# Side-chain swaps in a nanobody against a YCII-related domain-containing protein

Target, a YCII-related domain-containing protein: MKFLILIYGNPEGRELWNQLSEEQRRESMAGYTELESALSATGELLANESLDDPGLTKQVLVRDGKAVTTDGPFAEIKEQLAGFYLVECDTVERATEIVTQIPEAAFSIVEIRPVRDLSFLR

Starting binder, a 120-residue nanobody: QLQLVESGGGLVQAGGSMRLSCAASGTIRGYIVGWHRQAPGKQRELVARIAYDITKYDDSVKGRFTISRDNTKNTVYLQMNSLKVEDTAVYYCAATKLPLPGSVGDPEYWGQGTQVTVSS

Predicted structure:
């Protein structure tokens, strides 16, 4: 089964990150690198990314066949999606175990969303 | 697991000074460490935080309070000057691992708190 692990952040975290030196950023990422390597070694990690500042977001709506764009995130909410892991594992219990190894899980909102299997429609 | 122990609280006259200490059971390098306070009947609020040499203060304490740290002692300090009755609260030390971009939430580790009472 595939699970999408969603990590949410906030303006204070983005502000702090922007103030870090390159070396400080590298040091803060060490635990994430270890997790990525472990999940890749088991074949459980399909993808992971850290998202850029939500202020760079483009919202797009198609109306009358034309794209209408708005700058900024979809909702005026404090917690914005900051990153994700896409994992493949046998159970939600294993996906939950993986989340406990993610540093943000101790202090931010982390969601596990099962990915719909549509392969039978192909 | 990081354990945090506050000390230094007590009774002080308005206009006075007090220094709080937060001793950690392990390295605080790579952590955001902060002081929060909770006055009776109010929500807990951030007072100051420090990550490496980067500090942030609540507007109500800017110029009066100074957060600092000593990594060799794994200790964070809050120097509180020009104390006001409004500063009366339980002060909590709190810490979390320094996050990836945009992922700072509620602190992961909390001390038990130390009472600060400012009398007029």
């Amino acid at each position: 089964m595939k699970f999408l692990i969603l990590i949410y952040g906030n303006p204070e975290g983005r502000e702090l990150w922007n103030q870090l030196s390159e070396e400080q950023r590298r040091e803060s990422m060490a635990g994430y690198t270890e997790l990525e390597s472990a999940l890749s070694a088991t074949g459980e990690l399909l993808a992971n990314e850290s998202l850029d500042d939500p202020g760079l977001t483009k919202q797009v709506l198609v109306r009358d066949g034309k794209a209408v764009t708005t700058d900024g995130p979809f909702a005026e909410i404090k917690e914005q999606l900051a990153g994700f892991y896409l994992v493949e594992c046998d159970t939600v219990e294993r996906a939950t175990e993986i989340v406990t190894q993610i540093p943000e899980a101790a202090f931010s909102i982390v969601e596990i969303r099962p990915v719909r299997d549509l392969s039978f429609l192909r | 697991q990081l354990q945090l122990v506050e000390s230094g609280g007590g009774l002080v006259q308005a206009g006075g000074s007090m220094r709080l200490s937060c001793a950690a059971s392990g390295t605080i390098r790579g952590y955001i460490v902060g002081w929060h306070r909770q006055a009776p009947g109010k929500q807990r609020e951030l007072v100051a935080r420090i990550a490496y040499d980067i500090t942030k203060y609540d507007d109500s304490v800017k110029g009066r309070f100074t957060i600092s740290r000593d990594n060799t002692k794994n200790t964070v300090y809050l120097q509180m000057n020009s104390l006001k009755v409004e500063d009366t609260a339980v002060y909590y030390c709190a810490a979390t691992k320094l996050p990836l971009p945009g992922s700072v939430g509620d602190p992961e580790y909390w001390g038990q708190g130390t009472q600060v009472t400012v009398s007029s």

The site on the target combines helical residues, including Leu16, Trp17, Leu20, Tyr32, Glu104 and Phe107, with strand residues such as Ile7, Ser50 and Ala82 and the loop residue Asn10. Numbering runs sequentially along each chain and follows no antibody scheme.

All complexes here are computed models, and the binding outcomes are predictions drawn from them rather than measurements. Each mutant carries one swap in the binder and is compared with the parent, the best design so far.

## Charged positions in CDR2 and CDR3

Q: How does Arg49Lys alter the binder's interaction with the target?

A: The predicted interaction is essentially unaltered. The swap keeps a positive charge in CDR2, but neither design can be placed reliably on the target, so there are no contacts to compare. The starting design remains the parent.

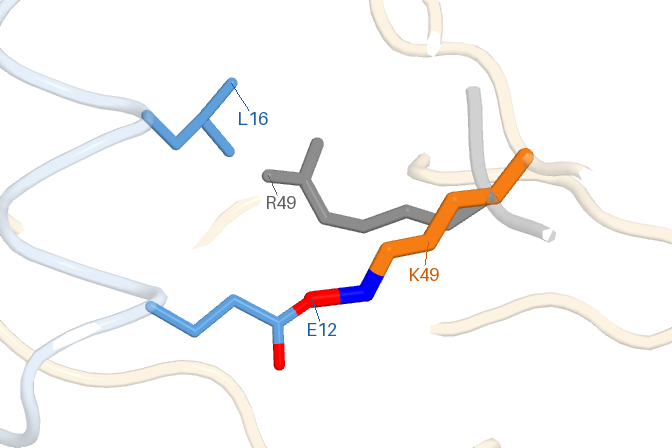
Arg49Lys is shown with the old side chain in gray, the new one in orange, and target Glu12 and Leu16 in blue. Only one of the repeated predictions is pictured each time, with dashes for its possible hydrogen bonds; the text counts only contacts that most of the models share.

Q: Is Glu108Asp affinity-enhancing, affinity-reducing or affinity-neutral?

A: Affinity-neutral, by prediction. This CDR3 side chain becomes one carbon shorter and stays acidic. The binding mode is still uncertain, and the swap is set aside.

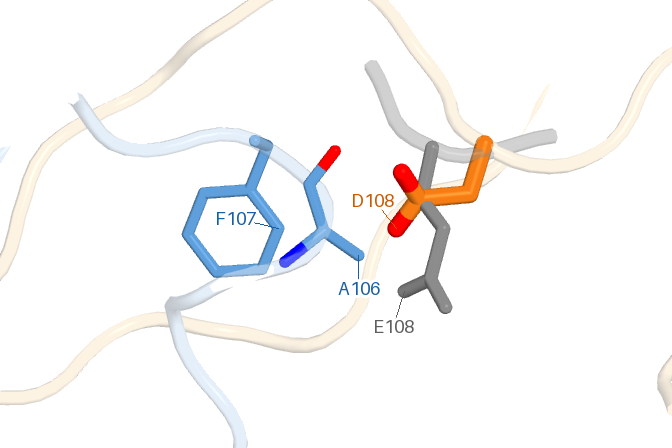
Glu108Asp is shown beside target Ala106 and Phe107.

## Around the target's helices

Q: What is Leu100Val likely to do to binding?

A: Likely enhance it, according to the model. The binder now has a well-defined pose, with Val100 of CDR3 nestled against target Trp17, Ser28, Met29 and Tyr32 and its backbone hydrogen-bonded to that tyrosine. A compact, beta-branched side chain may suit this largely hydrophobic patch, though leucine has no dependable contacts for comparison. This mutant becomes the parent.

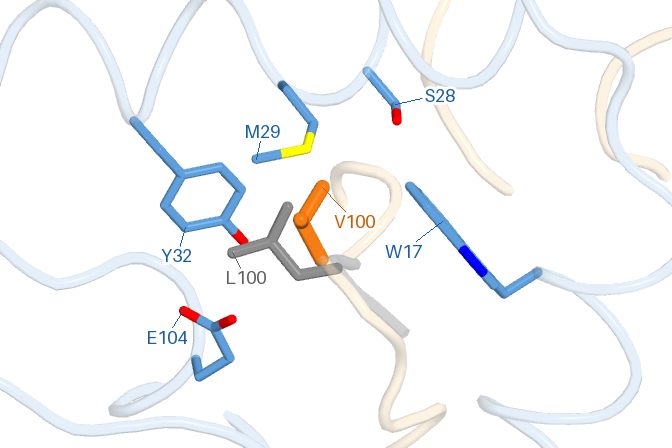
Leu100Val is shown among target Trp17, Ser28, Met29, Tyr32 and Glu104.

Q: Does Tyr52His tend to improve or spoil binding?

A: It tends to spoil predicted binding. In the parent, Tyr52 of CDR2 rests on target Leu20 and Gln24 and hydrogen-bonds to target Glu27. With histidine, the pose becomes uncertain again. The smaller, more polar ring probably cannot supply both the packing and the reach of the hydroxyl, and tyrosine stays.

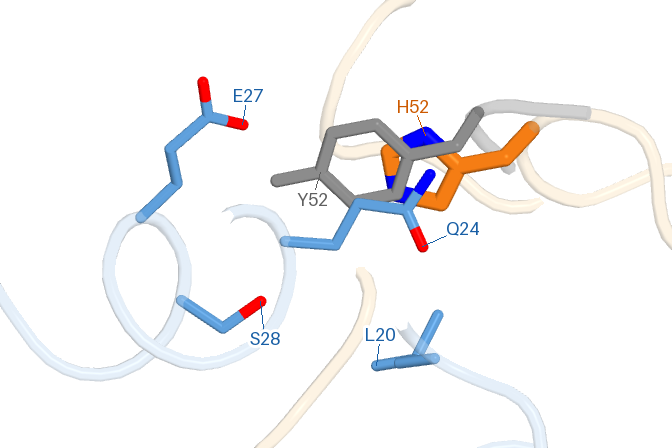
Tyr52His is shown with target Leu20, Gln24, Glu27 and Ser28.

## CDR3 and the target's strands and flanking helices

Q: Can I order Pro101Phe without worrying about losing binding?

A: Yes, binding is predicted to improve. Proline touches only target Trp17, whereas phenylalanine reaches target Ile7, Tyr32, Ser50, Ala82, Gly83 and Glu104, with a backbone hydrogen bond to the last. Binder Pro99 and the Val100 backbone also engage target Glu104, and binder Lys97 meets target Phe107. The gain may come from the ring lying against the strands, from freeing the backbone of proline's constraints, or both. The swap is carried forward.

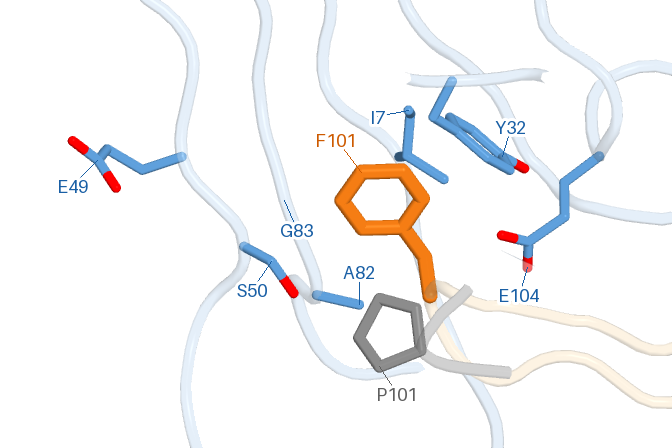
Pro101Phe is shown with target Ile7, Tyr32, Ser50, Ala82, Gly83 and Glu104.

Q: How does Ser103Phe alter the interaction?

A: The modelled interaction is enhanced. Serine only grazes the target, while phenylalanine lies against target Tyr8, Gly9, Asn10, Ser108 and Ile109. Binder Phe101 also gains target Tyr85, although binder Gly102 loses a backbone hydrogen bond with target Arg14. Filling a loosely occupied space appears to outweigh that loss, and this mutant is the new parent.

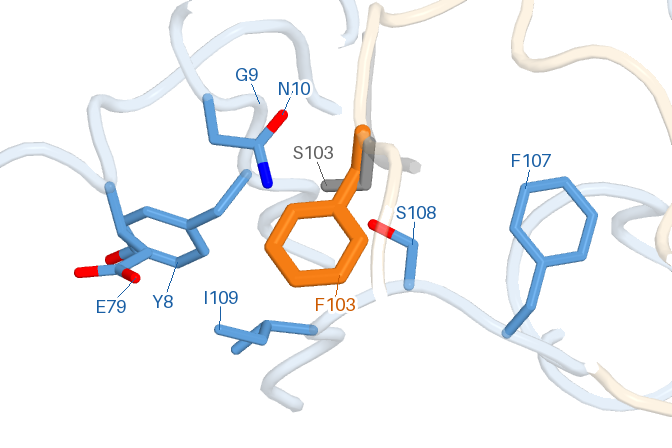
Ser103Phe is shown near target Tyr8, Gly9, Asn10, Ser108 and Ile109.

Q: Would you categorise Val104Trp as affinity-enhancing, affinity-reducing or affinity-neutral?

A: Affinity-reducing, in the model. Both residues touch target Glu12 and make a backbone hydrogen bond to target Asn10, but tryptophan gives up valine's contact with target Gly13. Binder Leu98 picks up target Leu16, yet the indole itself finds no new partner, which suggests that its bulk is poorly accommodated. Valine is retained.

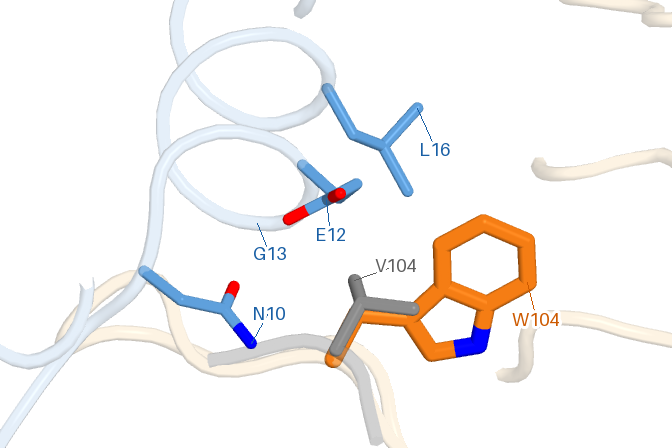
Val104Trp is shown beside target Asn10, Glu12, Gly13 and Leu16.

Q: What is Phe101Ala likely to do to binding?

A: It is predicted to diminish it greatly. Alanine preserves the backbone hydrogen bond to target Glu104 but loses all the ring's packing, including that with target Ile7, Tyr32 and Tyr85. A new contact between binder Leu98 and target Leu16 does not compensate. This parent seems to depend heavily on the ring, which stays.

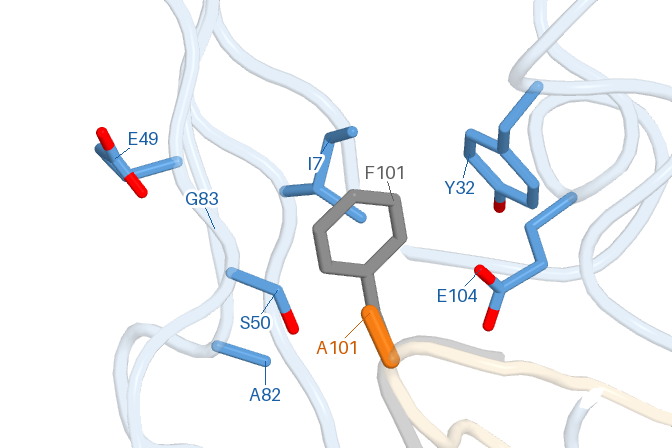
Phe101Ala is shown with target Ile7, Tyr32, Ser50, Ala82 and Glu104.

Q: Would Val100Phe tend to improve or spoil binding?

A: It seems to do neither in the prediction. Phenylalanine keeps the contacts with target Trp17, Met29 and Tyr32 and the backbone bond to target Glu104, while trading target Ser28 for Ser50. Binder Leu98 gains target Leu16. The patch apparently accepts a larger hydrophobic group without rewarding it, so the parent is unchanged.

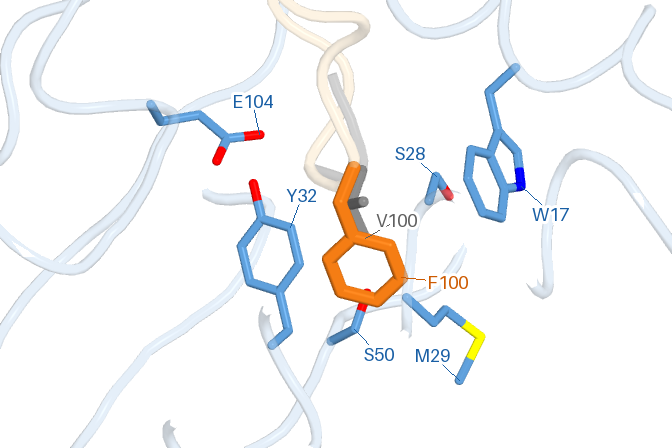
Val100Phe is shown among target Trp17, Ser28, Met29, Tyr32 and Ser50.

## CDR2 and the helix bearing target Leu16

Q: Can I order Ile54Gln without worrying about losing binding?

A: No, binding is expected to drop. Isoleucine covers target Leu16, Gln19 and Leu20. Glutamine keeps only the first two, and binder Tyr52 also loses target Leu20. A polar amide is probably a poor match for this leucine-rich surface, and the swap is dropped.

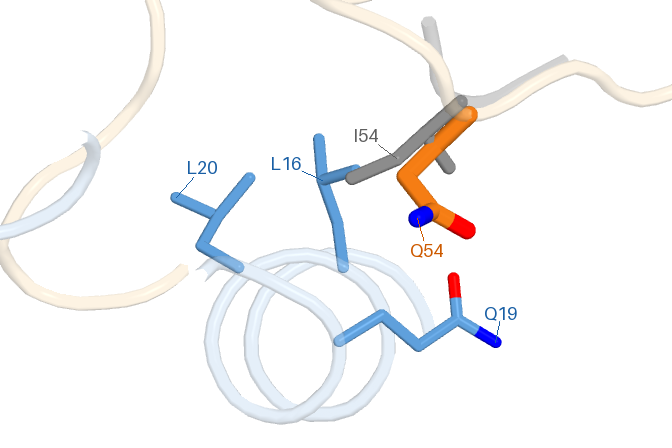
Ile54Gln is shown against target Leu16, Gln19 and Leu20.

Q: How does Ile54Leu alter the interaction?

A: It leaves the computed interaction about the same. Like glutamine, leucine touches only target Leu16 and Gln19, so losing target Leu20 at this position need not be costly. Here the side chain stays hydrophobic and binder Tyr52 keeps its packing, either of which could explain the difference. Binder Leu98 shifts from target Leu20 to Leu16. The parent keeps isoleucine.

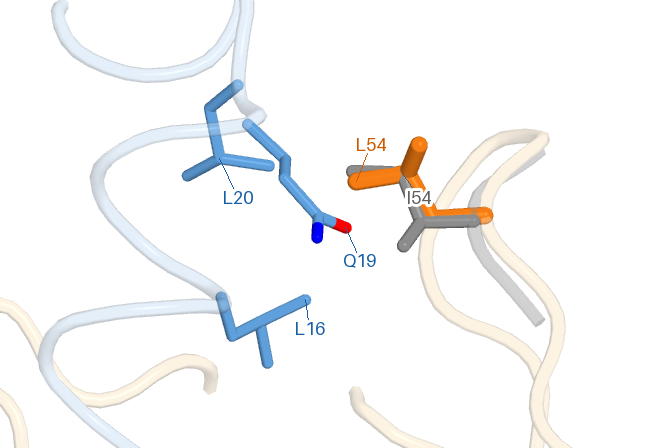
Ile54Leu is shown against target Leu16, Gln19 and Leu20.

Q: Is Ala51Leu affinity-enhancing, affinity-reducing or affinity-neutral?

A: Affinity-enhancing, as modelled. Alanine reaches only target Leu16, while leucine spans target Leu16 and Leu20, plausibly burying more of the helix's hydrophobic face.

CDR3 adjusts as well. Binder Thr96 replaces Lys97 against target Phe107, binder Leu98 moves from target Leu20 to Leu16, and binder Val100 regains its backbone bond to target Tyr32. Binder Phe103 loses target Tyr8. This mutant takes over as parent.

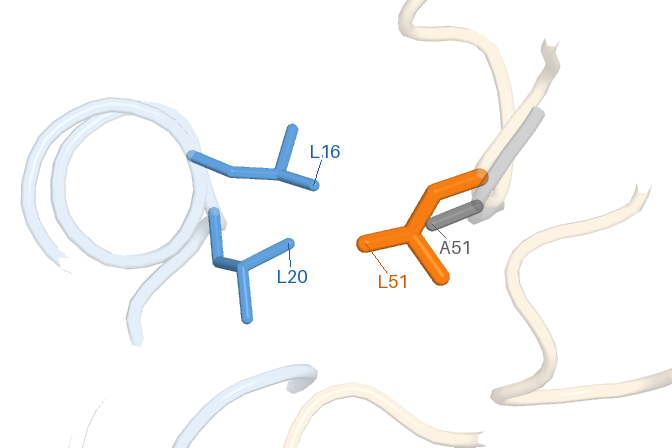
Ala51Leu is shown next to target Leu16 and Leu20.

## CDR3 positions 100 to 104

Q: What is Gly102Leu likely to do to binding?

A: Likely diminish it sharply, the model predicts. Leucine retains glycine's backbone hydrogen bond with target Asn10 and adds contacts with target Gly13, Arg14 and Trp17. However, binder Leu98 loses target Leu16 and Trp17, and binder Val100 also loses that tryptophan. The added side chain seems to displace its neighbours from the helix, so glycine stays.

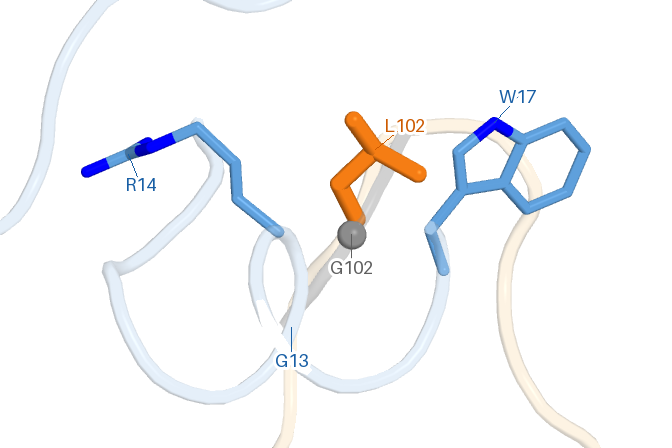
Gly102Leu is shown with target Gly13, Arg14 and Trp17.

Q: Does Phe101Leu tend to improve or spoil binding?

A: It tends to spoil modelled binding. Leucine keeps target Ile7, Ser50, Ala82 and Glu104, along with the backbone bond, but misses target Tyr32, Gly83 and Tyr85. Binder Leu98 gains target Gly13. Leucine's branched shape may fit awkwardly where the flat ring lies, and the parent stands.

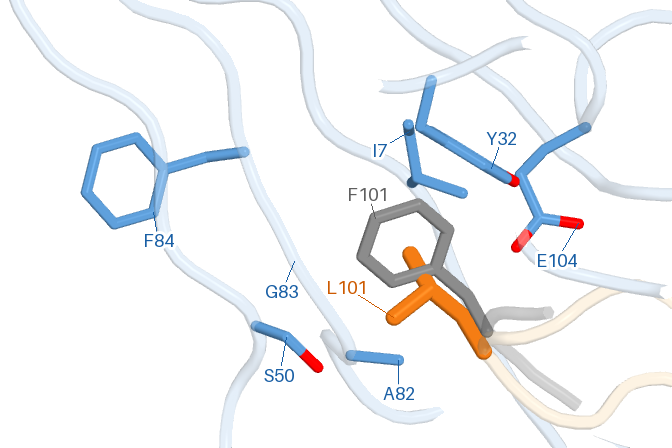
Phe101Leu is shown among target Ile7, Tyr32, Ser50, Ala82, Gly83 and Glu104.

Q: With Leu51 now in the parent, can I order Phe101Ala without worrying about losing binding?

A: Yes, predicted binding holds about steady. Of the ring's partners, alanine keeps only target Glu104, through packing and the backbone bond. Binder Lys97, Leu98 and Phe103 gain target Phe107, Gly13 and Ser108, respectively, while binder Thr96 loses target Phe107 and binder Glu108 loses target Ala106.

These contacts do not explain why alanine is tolerated here yet very costly in the earlier parent, or why it fares better than Phe101Leu. A result from one background may not transfer to another. The parent retains phenylalanine.

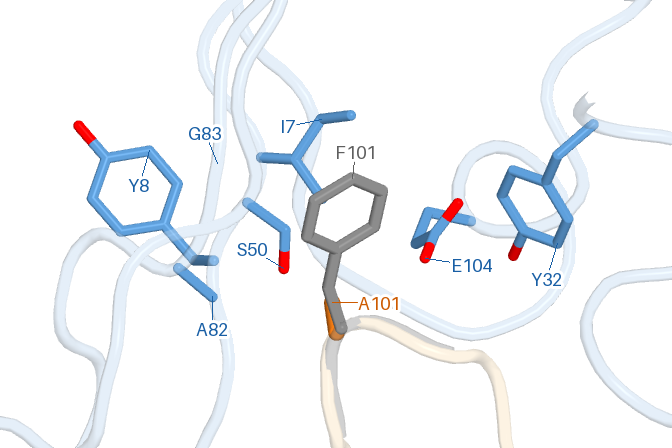
Phe101Ala is shown with target Ile7, Tyr8, Tyr32, Ser50, Ala82 and Glu104.

Q: How does Phe103Val alter the interaction?

A: The predicted interaction is greatly diminished. In this parent the ring contacts target Gly9, Asn10, Glu79, Phe107 and Ile109. Valine touches only target Glu104, and binder Val100 loses its backbone bond to that residue. Valine is probably too short to span the space, and the swap is not kept.

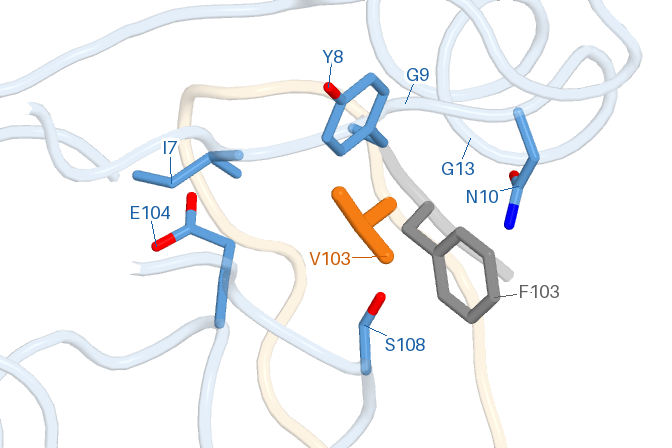
Phe103Val is shown near target Tyr8, Gly9, Asn10, Glu104 and Ser108.

Q: Does Val100Ile count as affinity-enhancing, affinity-reducing or affinity-neutral?

A: Affinity-neutral, as computed. Isoleucine reproduces valine's contacts with target Trp17, Ser28, Met29 and Tyr32, as well as the backbone bonds to target Tyr32 and Glu104. Both are hydrophobic and beta-branched, and the extra carbon appears to add little. Valine remains.

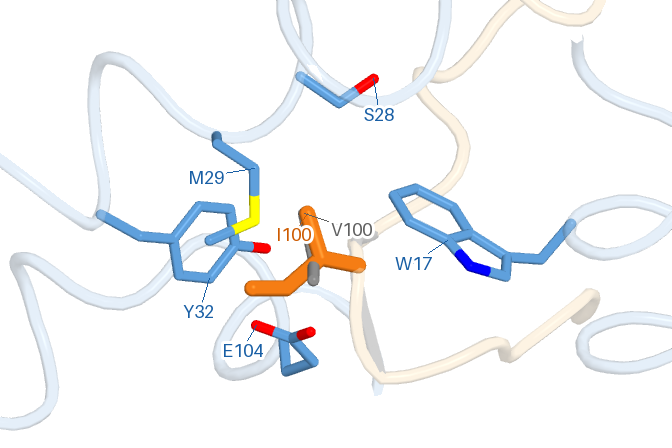
Val100Ile is shown among target Trp17, Ser28, Met29, Tyr32 and Glu104.

Q: What is Val104Gly likely to do to binding?

A: It is expected to diminish it severely. Glycine loses valine's packing with target Glu12 and its backbone bond to target Asn10, leaving only glancing contacts. The backbone pairing with target Asn10 passes from binder Gly102 to Phe103, and Gly102 bonds to target Glu104 instead. Binder Phe101 trades target Ala82 for Glu49, and binder Tyr52 loses its hydrogen bond to target Glu27. Glycine's flexibility may let the loop slip out of register. The parent is kept.

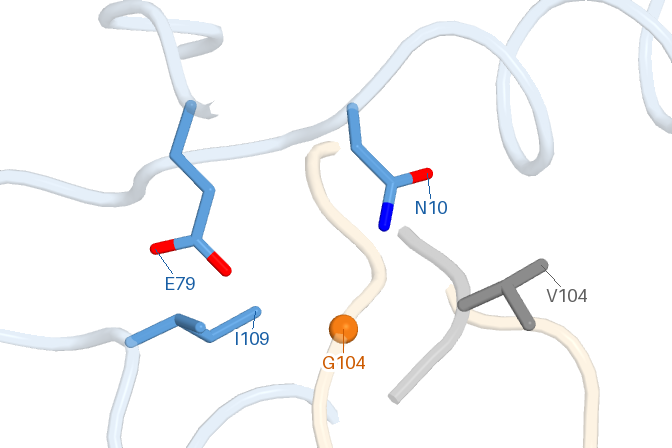
Val104Gly is shown with target Asn10, Glu79 and Ile109, with the old binder laid onto the new pose.

## The whole interface

The best design overall is Ala51Leu/Leu100Val/Pro101Phe/Ser103Phe. It has a confidently modelled interface and is predicted to bind far better than the starting nanobody.

Its sequence: QLQLVESGGGLVQAGGSMRLSCAASGTIRGYIVGWHRQAPGKQRELVARILYDITKYDDSVKGRFTISRDNTKNTVYLQMNSLKVEDTAVYYCAATKLPVFGFVGDPEYWGQGTQVTVSS

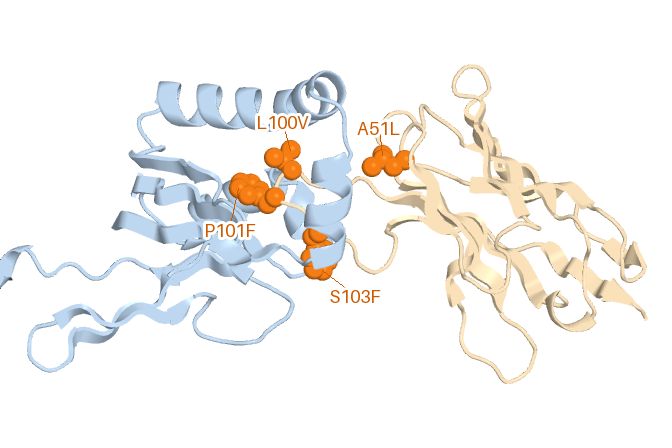
The final complex is shown with the target in pale blue, the binder in pale orange, and side chains that differ from the start as orange spheres.

The predictions favor a hydrophobic CDR3 whose backbone hydrogen-bonds to target Asn10, Tyr32 and Glu104. At binder position 100, valine suits the patch around target Trp17 and Met29. Isoleucine and phenylalanine do about as well, while the starting leucine does worse. Phenylalanine is the most dependable choice at 101, against the target's strands, since proline and leucine fall short and tolerance of alanine depends on the parent. At 103, phenylalanine is favored over the smaller serine and valine. Glycine at 102 and valine at 104 appear to keep the loop seated.

In CDR2, the predictions favor hydrophobic cover for the helix bearing target Leu16 and Leu20, with leucine at binder position 51 and isoleucine or leucine at 54. Tyrosine at 52 combines packing with a hydrogen bond to target Glu27. The final model also has salt bridges from binder Arg49 and Lys56 to target Glu12 and from binder Arg29 to target Glu27, though these mutants do not establish their worth.

The binder choices to avoid, by these predictions, are histidine at 52, glutamine at 54, leucine's bulk at 102, a small side chain at 103, and either extreme of size at 104.